The binder covers one face of the target built mainly from the long helix near the end of its chain, with a shorter helix near the start of the chain lying alongside. The target is a TrmB N-terminal domain-containing protein, a transcription regulator, and the binder is an 84-residue minibinder that lays two long helices across that face. The structures were predicted by computer, and the verdicts on binding were derived from scoring the interfaces in those predictions; nothing was measured.

Target sequence: MKDYCAVWTRTLKTLYNLTDNDAKVFNTLCNECEATVESIAELLHKDRSVVQKSIKKLMDHGLVVRDSIVCEKGRYYVYRLPSQTKLRKQVLSRLRTFNQEVKNVLDILNRNT

Starting design: EKDRKKKEKKEKILSKKLKQFEKIRKKMNEIEPELAELVEKLDKNGDDDEEEREFEELLEEAEEIPEVFFMILAFAVNIIESMM

Co-folded model of the target and the binder:
């Protein structure tokens, strides 16, 4: 639902330092379950290349996965979110990493001041 | 003289911000175990609306960590550049 997707989109935008375009692509996939680059670009009224750049970044973070669909005329890709279980675990792991990095930086700054 | 006072002012600001950041990190250390427990419960039990709502509420409280981290990095870079 939009409330579910809105909460997750806002939170992930902060946790992963996403751009507005990245967040809109994630939110689209959350609401549509799966989509092609062409479909996302149409829904968001954006160039295909902008959407592809955001999809690549989201995939690099593990927030989007790609499936290859083989049909009579060839092959195309659809994109979707990982399972809710995997997203929750990824978010927990991200928070643990940030907490540790914050501690590491603070320790360095305190020692050097 | 002027350089010394400018450096001292920056160090006071950094020290004040570091105390603020440590307080936020301590809060996250309190929240993280609760989030981890909810992740496990939701993984095992499936859809429980109360547990999912609780997870989302804790996640919203925890989103301050990335903001704190980026603020600390910005201040650290600024301090290091001013010392070079």
């Amino acid at each position: 639902m939009k409330d579910y997707c809105a909460v997750w989109t806002r939170t992930l935008k902060t946790l992963y330092n996403l751009t507005d375009n990245d967040a809109k692509v994630f939110n689209t996939l959350c609401n549509e379950c799966e989509a092609t680059v062409e479909s996302i670009a149409e829904l968001l009224h954006k160039d295909r290349s902008v959407v592809q750049k955001s999809i690549k970044k989201l995939m690099d973070h593990g927030l989007v996965v790609r499936d290859s669909i083989v049909c009579e005329k060839g092959r195309y890709y659809v994109y979707r979110l990982p399972s809710q279980t995997k997203l929750r675990k990824q978010v927990l792991s991200r928070l643990r990493t940030f907490n540790q990095e914050v501690k590491n930086v603070l320790d360095i700054l305190n020692r050097n001041t | 003289e002027k350089d010394r006072k400018k450096k001292e002012k920056k160090e006071k600001i950094l020290s004040k911000k570091l105390k603020q950041f440590e307080k936020i990190r301590k809060k996250m250390n309190e929240i993280e175990p609760e989030l981890a427990e909810l992740v496990e419960k939701l993984d095992k039990n499936g859809d429980d609306d109360e547990e999912e709502r609780e997870f989302e509420e804790l996640l919203e409280e925890a989103e301050e960590i990335p903001e704190v981290f980026f603020m600390i990095l910005a201040f650290a870079v600024n301090i290091i550049e001013s010392m070079m």

The target's long helix offered a greasy stripe, Leu92, Leu95, Phe98, Val102, Val105, Leu106 and Leu109, edged with positive charge from Arg88, Lys89, Arg96 and Lys103. Its shorter helix added Val7, Trp8, Arg10, Thr11, Thr14 and Leu15. In the starting design, the binder's first helix ran along the stripe from Leu18, near the target's Leu109, to Val39 and Leu42, near the target's Arg88. The second helix ran back the other way, with Phe55 and Leu59 on Trp8, Ile65 and Phe69 on Phe98, and Leu73 on Val105. Acidic binder residues met the basic rim: Glu32 paired with Arg96, Asp43 with Lys89, Glu52 with Arg88 and Glu60 with Arg10.

The first substitution was Pro66Ile, in the middle of the binder's second helix. Pro66 lay against the target's Thr14, Leu15 and Phe98, where the two target helices come together. The new design came out ahead of the starting design in the prediction and became the current lead. Ile66 kept all three contacts, and the binder's neighboring Glu63 gained a hydrogen bond to Thr14. A likely reason is that isoleucine is as greasy as the site requires and, unlike proline, leaves the helix backbone free to complete its own hydrogen bonds.

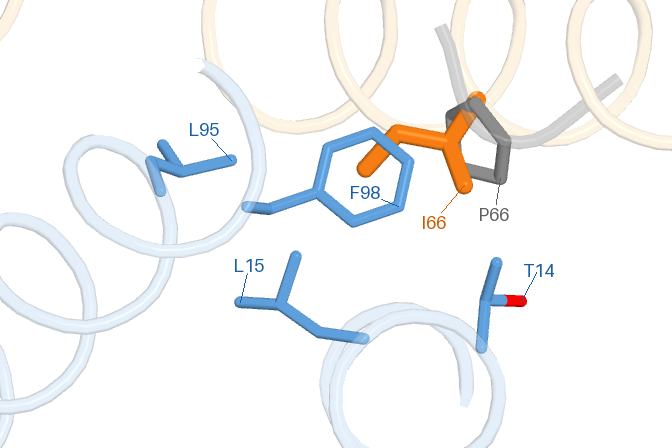
Pro66Ile, with the old side chain in gray, the new one in orange and the target's Thr14, Leu15, Leu95 and Phe98 in blue; the old binder is laid onto the new pose. Dashes in these pictures mark polar contacts in a single prediction; a bond that most other predictions lack is treated as absent in the text.

Next came Leu59Pro, two turns earlier in the same helix. Leu59 was buried against the target's Trp8 and Thr11. This design was predicted to bind far more weakly than the current lead, which stayed as it was. The prediction no longer settled on a trustworthy placement for the binder, so no contacts can be read for Pro59. Proline probably disrupted the helix here, besides removing a leucine from a greasy site.

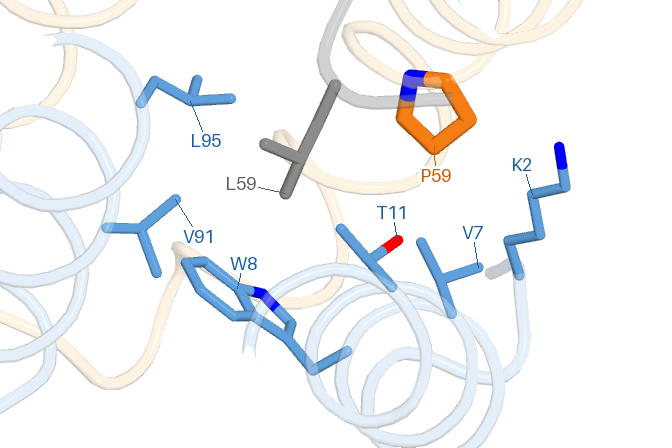
Leu59Pro, with the variant laid onto the earlier design's pose, near the target's Lys2, Val7, Trp8, Thr11, Val91 and Leu95.

Phe70Arg + Ile80Met changed two positions further along the second helix. Phe70 lay on the target's Phe98, and Ile80, close to the binder's C-terminal end, lay on Leu109. The pair was predicted to strengthen binding, and both substitutions were carried into the current lead. The side chain of Arg70 formed hydrogen bonds to the backbone of the target's Thr14 and Leu15 and rested against Asn17, although it also sat near the like-charged Arg94. Met80 made only light contact with Ile108, Leu109 and Asn112. Elsewhere, Val39 came away from Leu92, and Glu60 gave up its contacts with Lys2 and Val7. The new polar contacts of Arg70 may account for the gain, but the two changes were not separated.

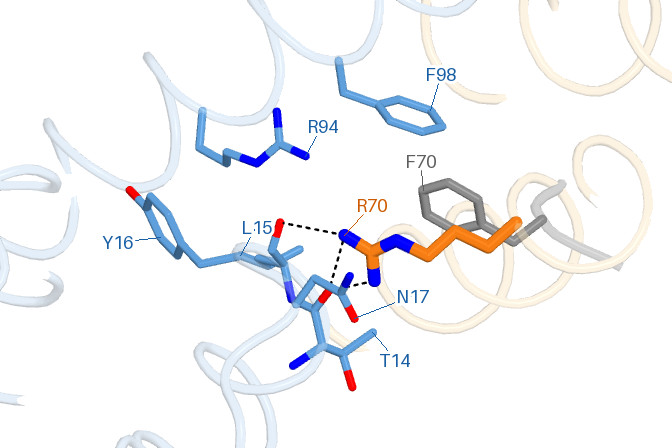
Phe70Arg, with the target's Thr14, Leu15, Tyr16, Asn17, Arg94 and Phe98.

Glu11Ser + Glu32Gly altered two acidic residues of the first helix. Glu11, near the binder's N-terminal end, only grazed the target's Thr113, while Glu32 packed against Leu92 and Arg96 and formed a salt bridge with Arg96. The modelled interface deteriorated, and the current lead was kept. Ser11 made no lasting contact, Gly32 was left with a faint touch on Leu92, and the binder's Arg25 moved off Leu106. Loss of the charge pair with Arg96 is the more plausible cause, since Glu11 had so little to lose, though the two changes were made together.

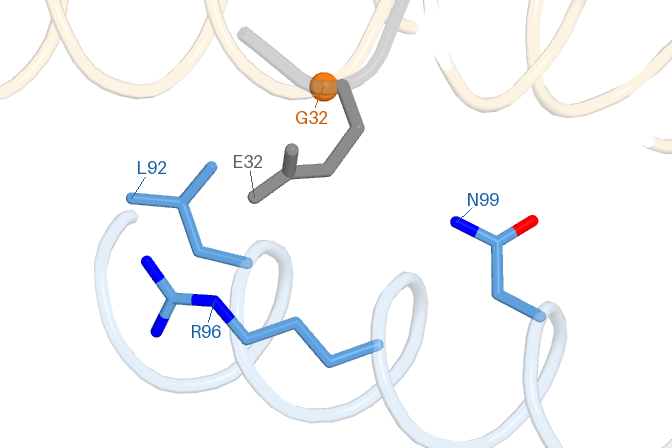
Glu32Gly, with the target's Leu92, Arg96 and Asn99.

Leu42Val + Arg70His shortened one side chain on each binder helix. Leu42, near the end of the first helix, packed on the target's Arg88; Arg70 held the backbone of Thr14 and Leu15 and rested on Asn17. This design fell far behind the current lead in the prediction and was not carried forward. Val42 scarcely reached Arg88, and His70 lost both backbone hydrogen bonds, keeping a slight touch on Thr14. A new hydrogen bond from the binder's Glu63 to Thr11 did not make up for this. Histidine is shorter than arginine and probably could not span the same distance, but the share owed to each change is unknown.

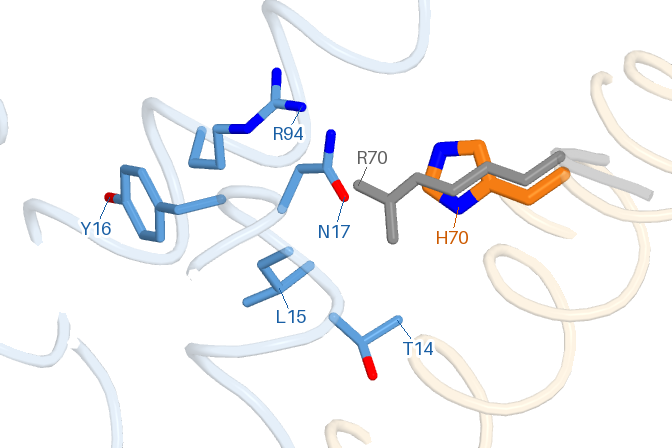
Arg70His, with the target's Thr14, Leu15, Tyr16, Asn17 and Arg94.

Arg25Ala + Asp47Gly removed two charged side chains, one from the first helix and one from the loop between the helices. Arg25 lay along the target's Val102, Lys103 and Leu106, and Asp47 formed a salt bridge with Arg88. The prediction put this design level with the current lead, which was retained. Ala25 brushed Val102 and Leu106, Gly47 made no lasting contact, and the hydrogen bond between the binder's Asn29 and the target's Asn99 disappeared, while Leu35 settled on Leu92. Arg25 sat beside the like-charged Lys103, so its removal may have cost little; the contacts do not settle the matter.

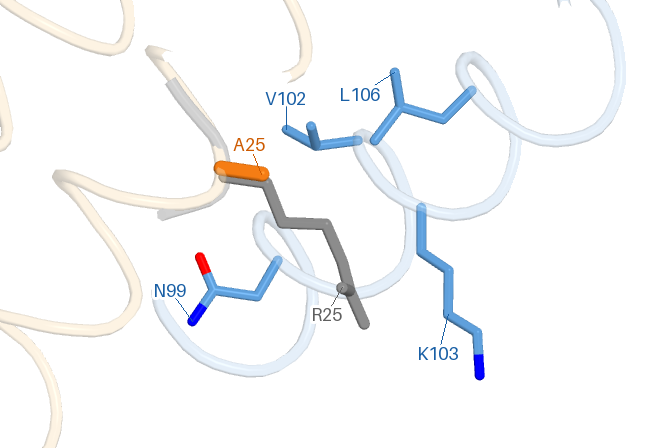
Arg25Ala, with the target's Asn99, Val102, Lys103 and Leu106.

Met80Gln was a single substitution near the end of the second helix, where Met80 lightly touched the target's Ile108, Leu109 and Asn112. It was predicted to bind more weakly than the current lead, so methionine stayed. Gln80 still grazed Leu109 and Asn112, and now Thr113, but no longer Ile108. The binder's Leu14 gained contact with Thr113 as Leu18 left Asn110. A polar amide is probably less at home than methionine beside the target's greasy Ile108 and Leu109.

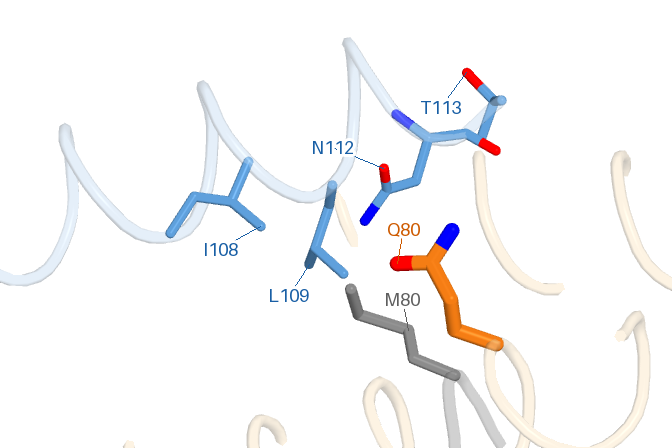
Met80Gln, with the target's Ile108, Leu109, Asn112 and Thr113.

Glu22Asp + Leu73Lys placed one change on each helix. Glu22 packed on the target's Leu106, and Leu73 on Val105. The expected binding was about the same as the current lead's, and neither change was adopted. Asp22, one carbon shorter, lost its contact, and Arg25 also came off Leu106. Lys73 still lay on Val105, and Leu14, Ile65 and Met80 gained contacts with Thr113, Phe98 and Leu109 respectively. The carbon chain of lysine can cover a greasy neighbor much as leucine does, which may explain why position 73 tolerated the charge.

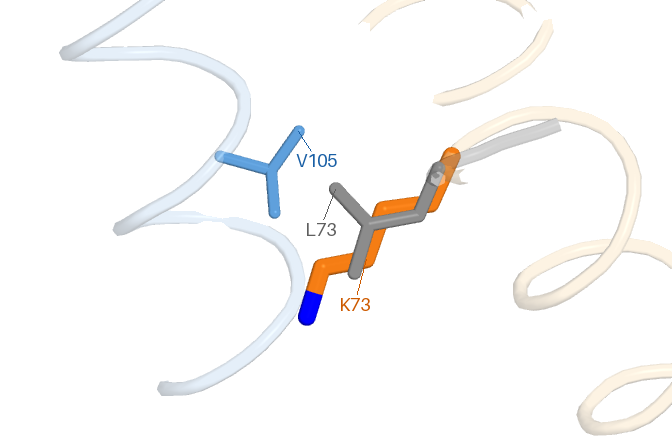
Leu73Lys, with the target's Val105.

Asn29Gln + Ile66Tyr returned to the center of the interface. Asn29, on the first helix, formed a hydrogen bond with the target's Asn99, and Ile66 packed on Leu15 and Phe98. The design was expected to be a weaker binder than the current lead, which did not change. Gln29 found no steady partner. Tyr66 kept both greasy contacts and added a hydrogen bond to Arg94, yet Ile24 lost its contact with Phe98 and Arg70 lost its hydrogen bond to the backbone of Thr14. The bulkier tyrosine may have disturbed its neighbors, but the loss at Asn29 could matter as much.

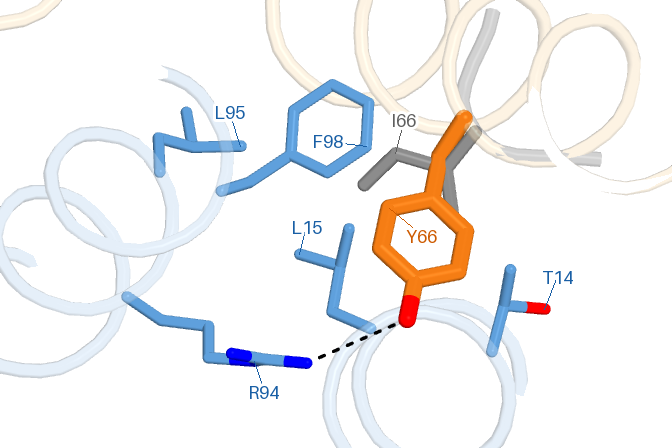
Ile66Tyr, with the target's Thr14, Leu15, Arg94, Leu95 and Phe98.

Leu14Arg changed a residue near the start of the first helix, where Leu14 packed on the target's Leu109. In the prediction the design was neither ahead of nor behind the current lead, and leucine was kept. The Arg14 side chain formed a hydrogen bond to the backbone of Leu109 and packed on both Leu109 and Thr113. The polar contact and the arginine's carbon chain may have offset the loss of a purely greasy side chain.

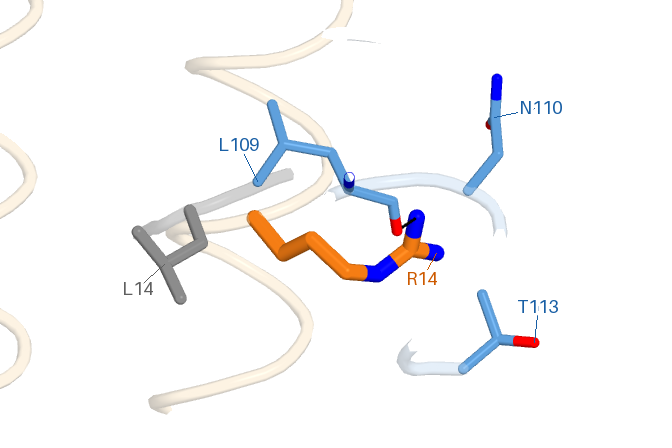
Leu14Arg, with the target's Leu109, Asn110 and Thr113.

Val39Ile + Glu56His faced the other end of the target's long helix. Val39, on the first helix, packed on the target's Arg88. Glu56, early in the second helix, formed a salt bridge with Lys2 and packed on Val7. The modelled interface improved, and both substitutions joined the current lead. Ile39 reached Arg88, Lys89 and Leu92, while His56 gave up the salt bridge and packed on Tyr4, Val7 and Trp8. Around them, Asp47 gained a hydrogen bond to Gln84, Glu52 met Tyr4 and Glu63 met Thr11, while Asp43 lost its contacts with Thr85 and Lys89. The extra carbon of isoleucine and the flat ring of histidine beside two aromatic residues both suit these surroundings, but their contributions cannot be divided.

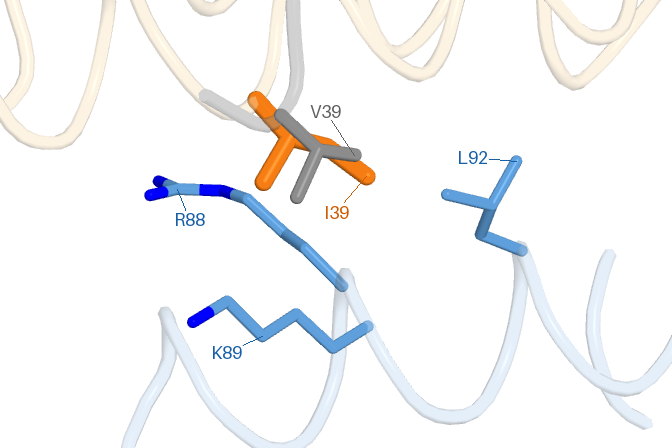
Val39Ile, with the target's Arg88, Lys89 and Leu92.

Lys16Arg exchanged one basic residue for another on the first helix, at a position with no steady contact with the target. Predicted binding was essentially unchanged, and lysine remained. Arg16 made no steady contact either. The only difference was the loss of the distant hydrogen bond between Asp47 and Gln84. With charge conserved and no target residue nearby, little effect would be expected.

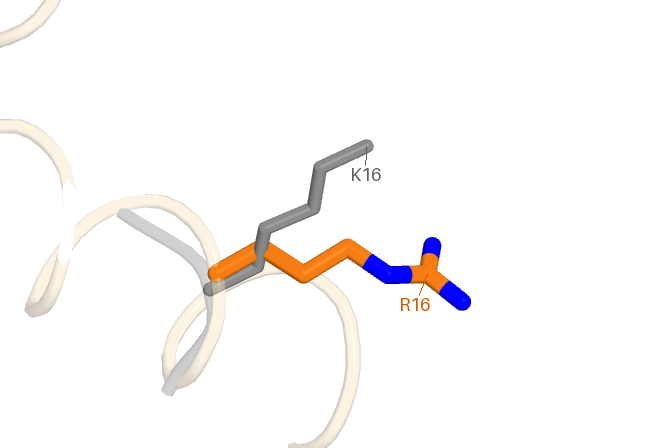
Lys16Arg, where no target residue is close enough to be drawn.

Met28Leu + Ala62Leu altered the greasy core from both helices. Met28 packed on the target's Leu95, Phe98 and Asn99, and Ala62 on Leu95. This design matched the current lead in the prediction without displacing it. Leu28 kept only Phe98, and Leu62 still packed on Leu95. Glu32 also gained Leu95 and Asp43 recovered its salt bridge with Lys89, while Phe21 left Val105 and Glu22 left Leu106. All the side chains involved at the two positions are greasy, which probably kept the change small.

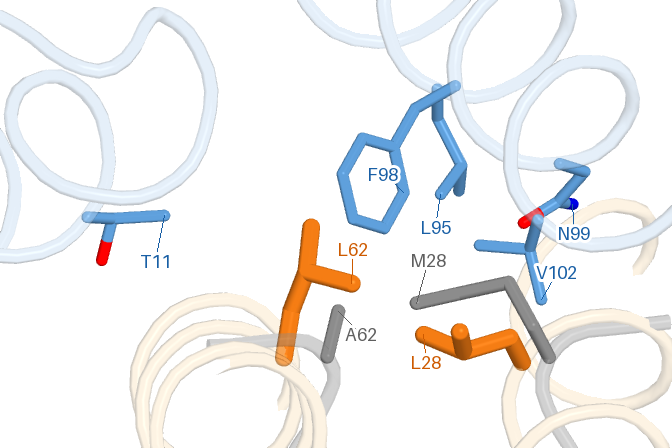
Met28Leu and Ala62Leu, with the target's Thr11, Leu95, Phe98, Asn99 and Val102.

Glu22Gln + Glu60Thr removed a negative charge from each helix. Glu22 packed on the target's Leu106, and Glu60 formed a salt bridge with Arg10. The design was predicted to bind about as tightly as the current lead, which was left alone. Gln22 still packed on Leu106, and Thr60 replaced the salt bridge with a hydrogen bond to Arg10. Glu63 also came to rest on Arg10, while Ile65 lost Phe98 and Asp47 lost Gln84. Keeping a polar partner for Arg10 may have limited the cost.

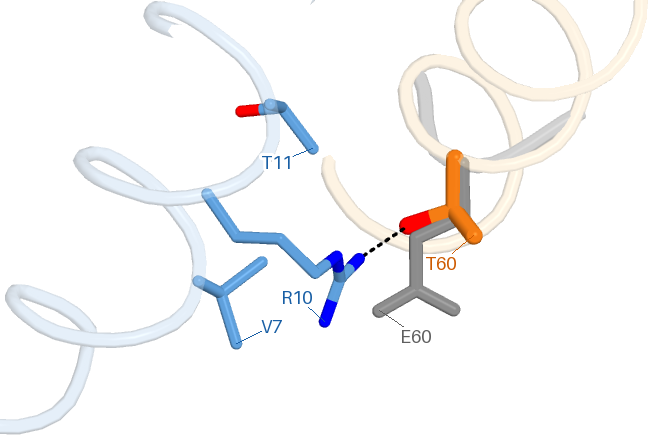
Glu60Thr, with the target's Val7, Arg10 and Thr11.

Arg25Glu + Glu32Arg reversed two charges on the first helix. Arg25 packed on the target's Val102 and Lys103, while Glu32 packed on Arg96 and formed a salt bridge with it. This pair was predicted to weaken binding by a wide margin, and the current lead stood. The binder's placement could not be modelled with confidence, so its new contacts are unknown. An arginine at position 32 would be expected to repel the target's Arg96, though the effect of Glu25 was not isolated.

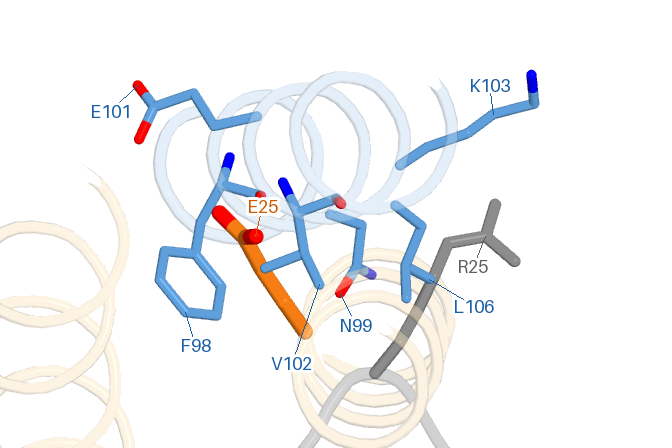
Arg25Glu, with the variant laid onto the earlier design's pose, near the target's Phe98, Asn99, Glu101, Val102, Lys103 and Leu106.

Glu11Asp + Ser15Phe changed two residues near the start of the first helix, neither with a steady contact with the target. The prediction showed no meaningful difference from the current lead, and neither substitution was taken up. Asp11 and Phe15 also lacked steady contacts, and the Asp47 hydrogen bond to Gln84 was lost again. Side chains that do not engage the target would be expected to have little influence.

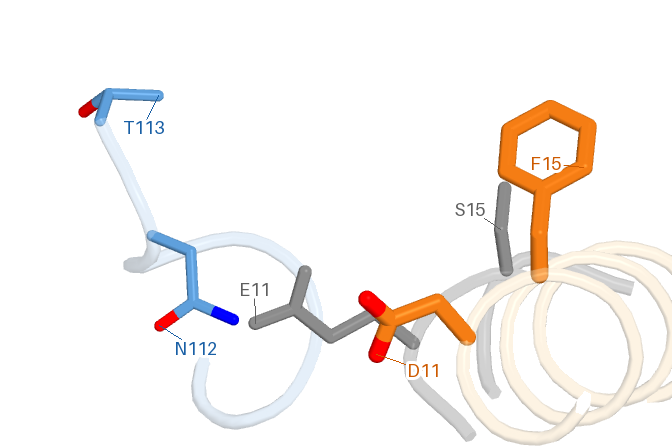
Glu11Asp and Ser15Phe, with the target's Asn112 and Thr113.

The overall best was therefore the design carrying Pro66Ile, Phe70Arg, Ile80Met, Val39Ile and Glu56His, which was predicted to bind far more tightly than the starting design.

Final design: EKDRKKKEKKEKILSKKLKQFEKIRKKMNEIEPELAELIEKLDKNGDDDEEEREFHELLEEAEEIIEVFRMILAFAVNIMESMM

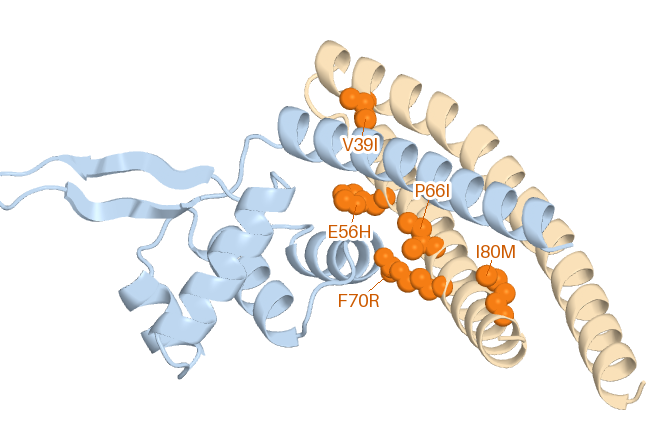
The whole final complex, with the target in pale blue, the binder in pale orange and the side chains that differ from the start as orange spheres.

The predictions favor a binder that keeps the target's greasy stripe covered from both helices. Position 59 wants a greasy, helix-friendly residue such as leucine against Trp8 and Thr11, and proline there should be avoided. Position 66 favors isoleucine over proline; tyrosine is doubtful, having been tried only alongside a change at Asn29. Positions 28 and 62 appear to accept exchanges among greasy residues. At position 80, methionine is favored over glutamine even though its contacts are light.

Charge matters most where it meets a partner. Position 32 wants an acid facing Arg96: glycine and arginine both came with weaker predicted binding, though each had a companion change. Position 70 favors a long side chain able to reach the backbone of Thr14 and Leu15, as arginine does, while histidine is a poor prospect. Near Arg88 and Trp8, isoleucine at 39 and histidine at 56 are a favorable pair, untested singly. Positions 14, 22, 60 and 73 look more forgiving, as does the loss of the Asp47 hydrogen bond to Gln84, which repeatedly vanished without a change in predicted binding. Changes at 11, 15 and 16, away from steady contact, offer little leverage.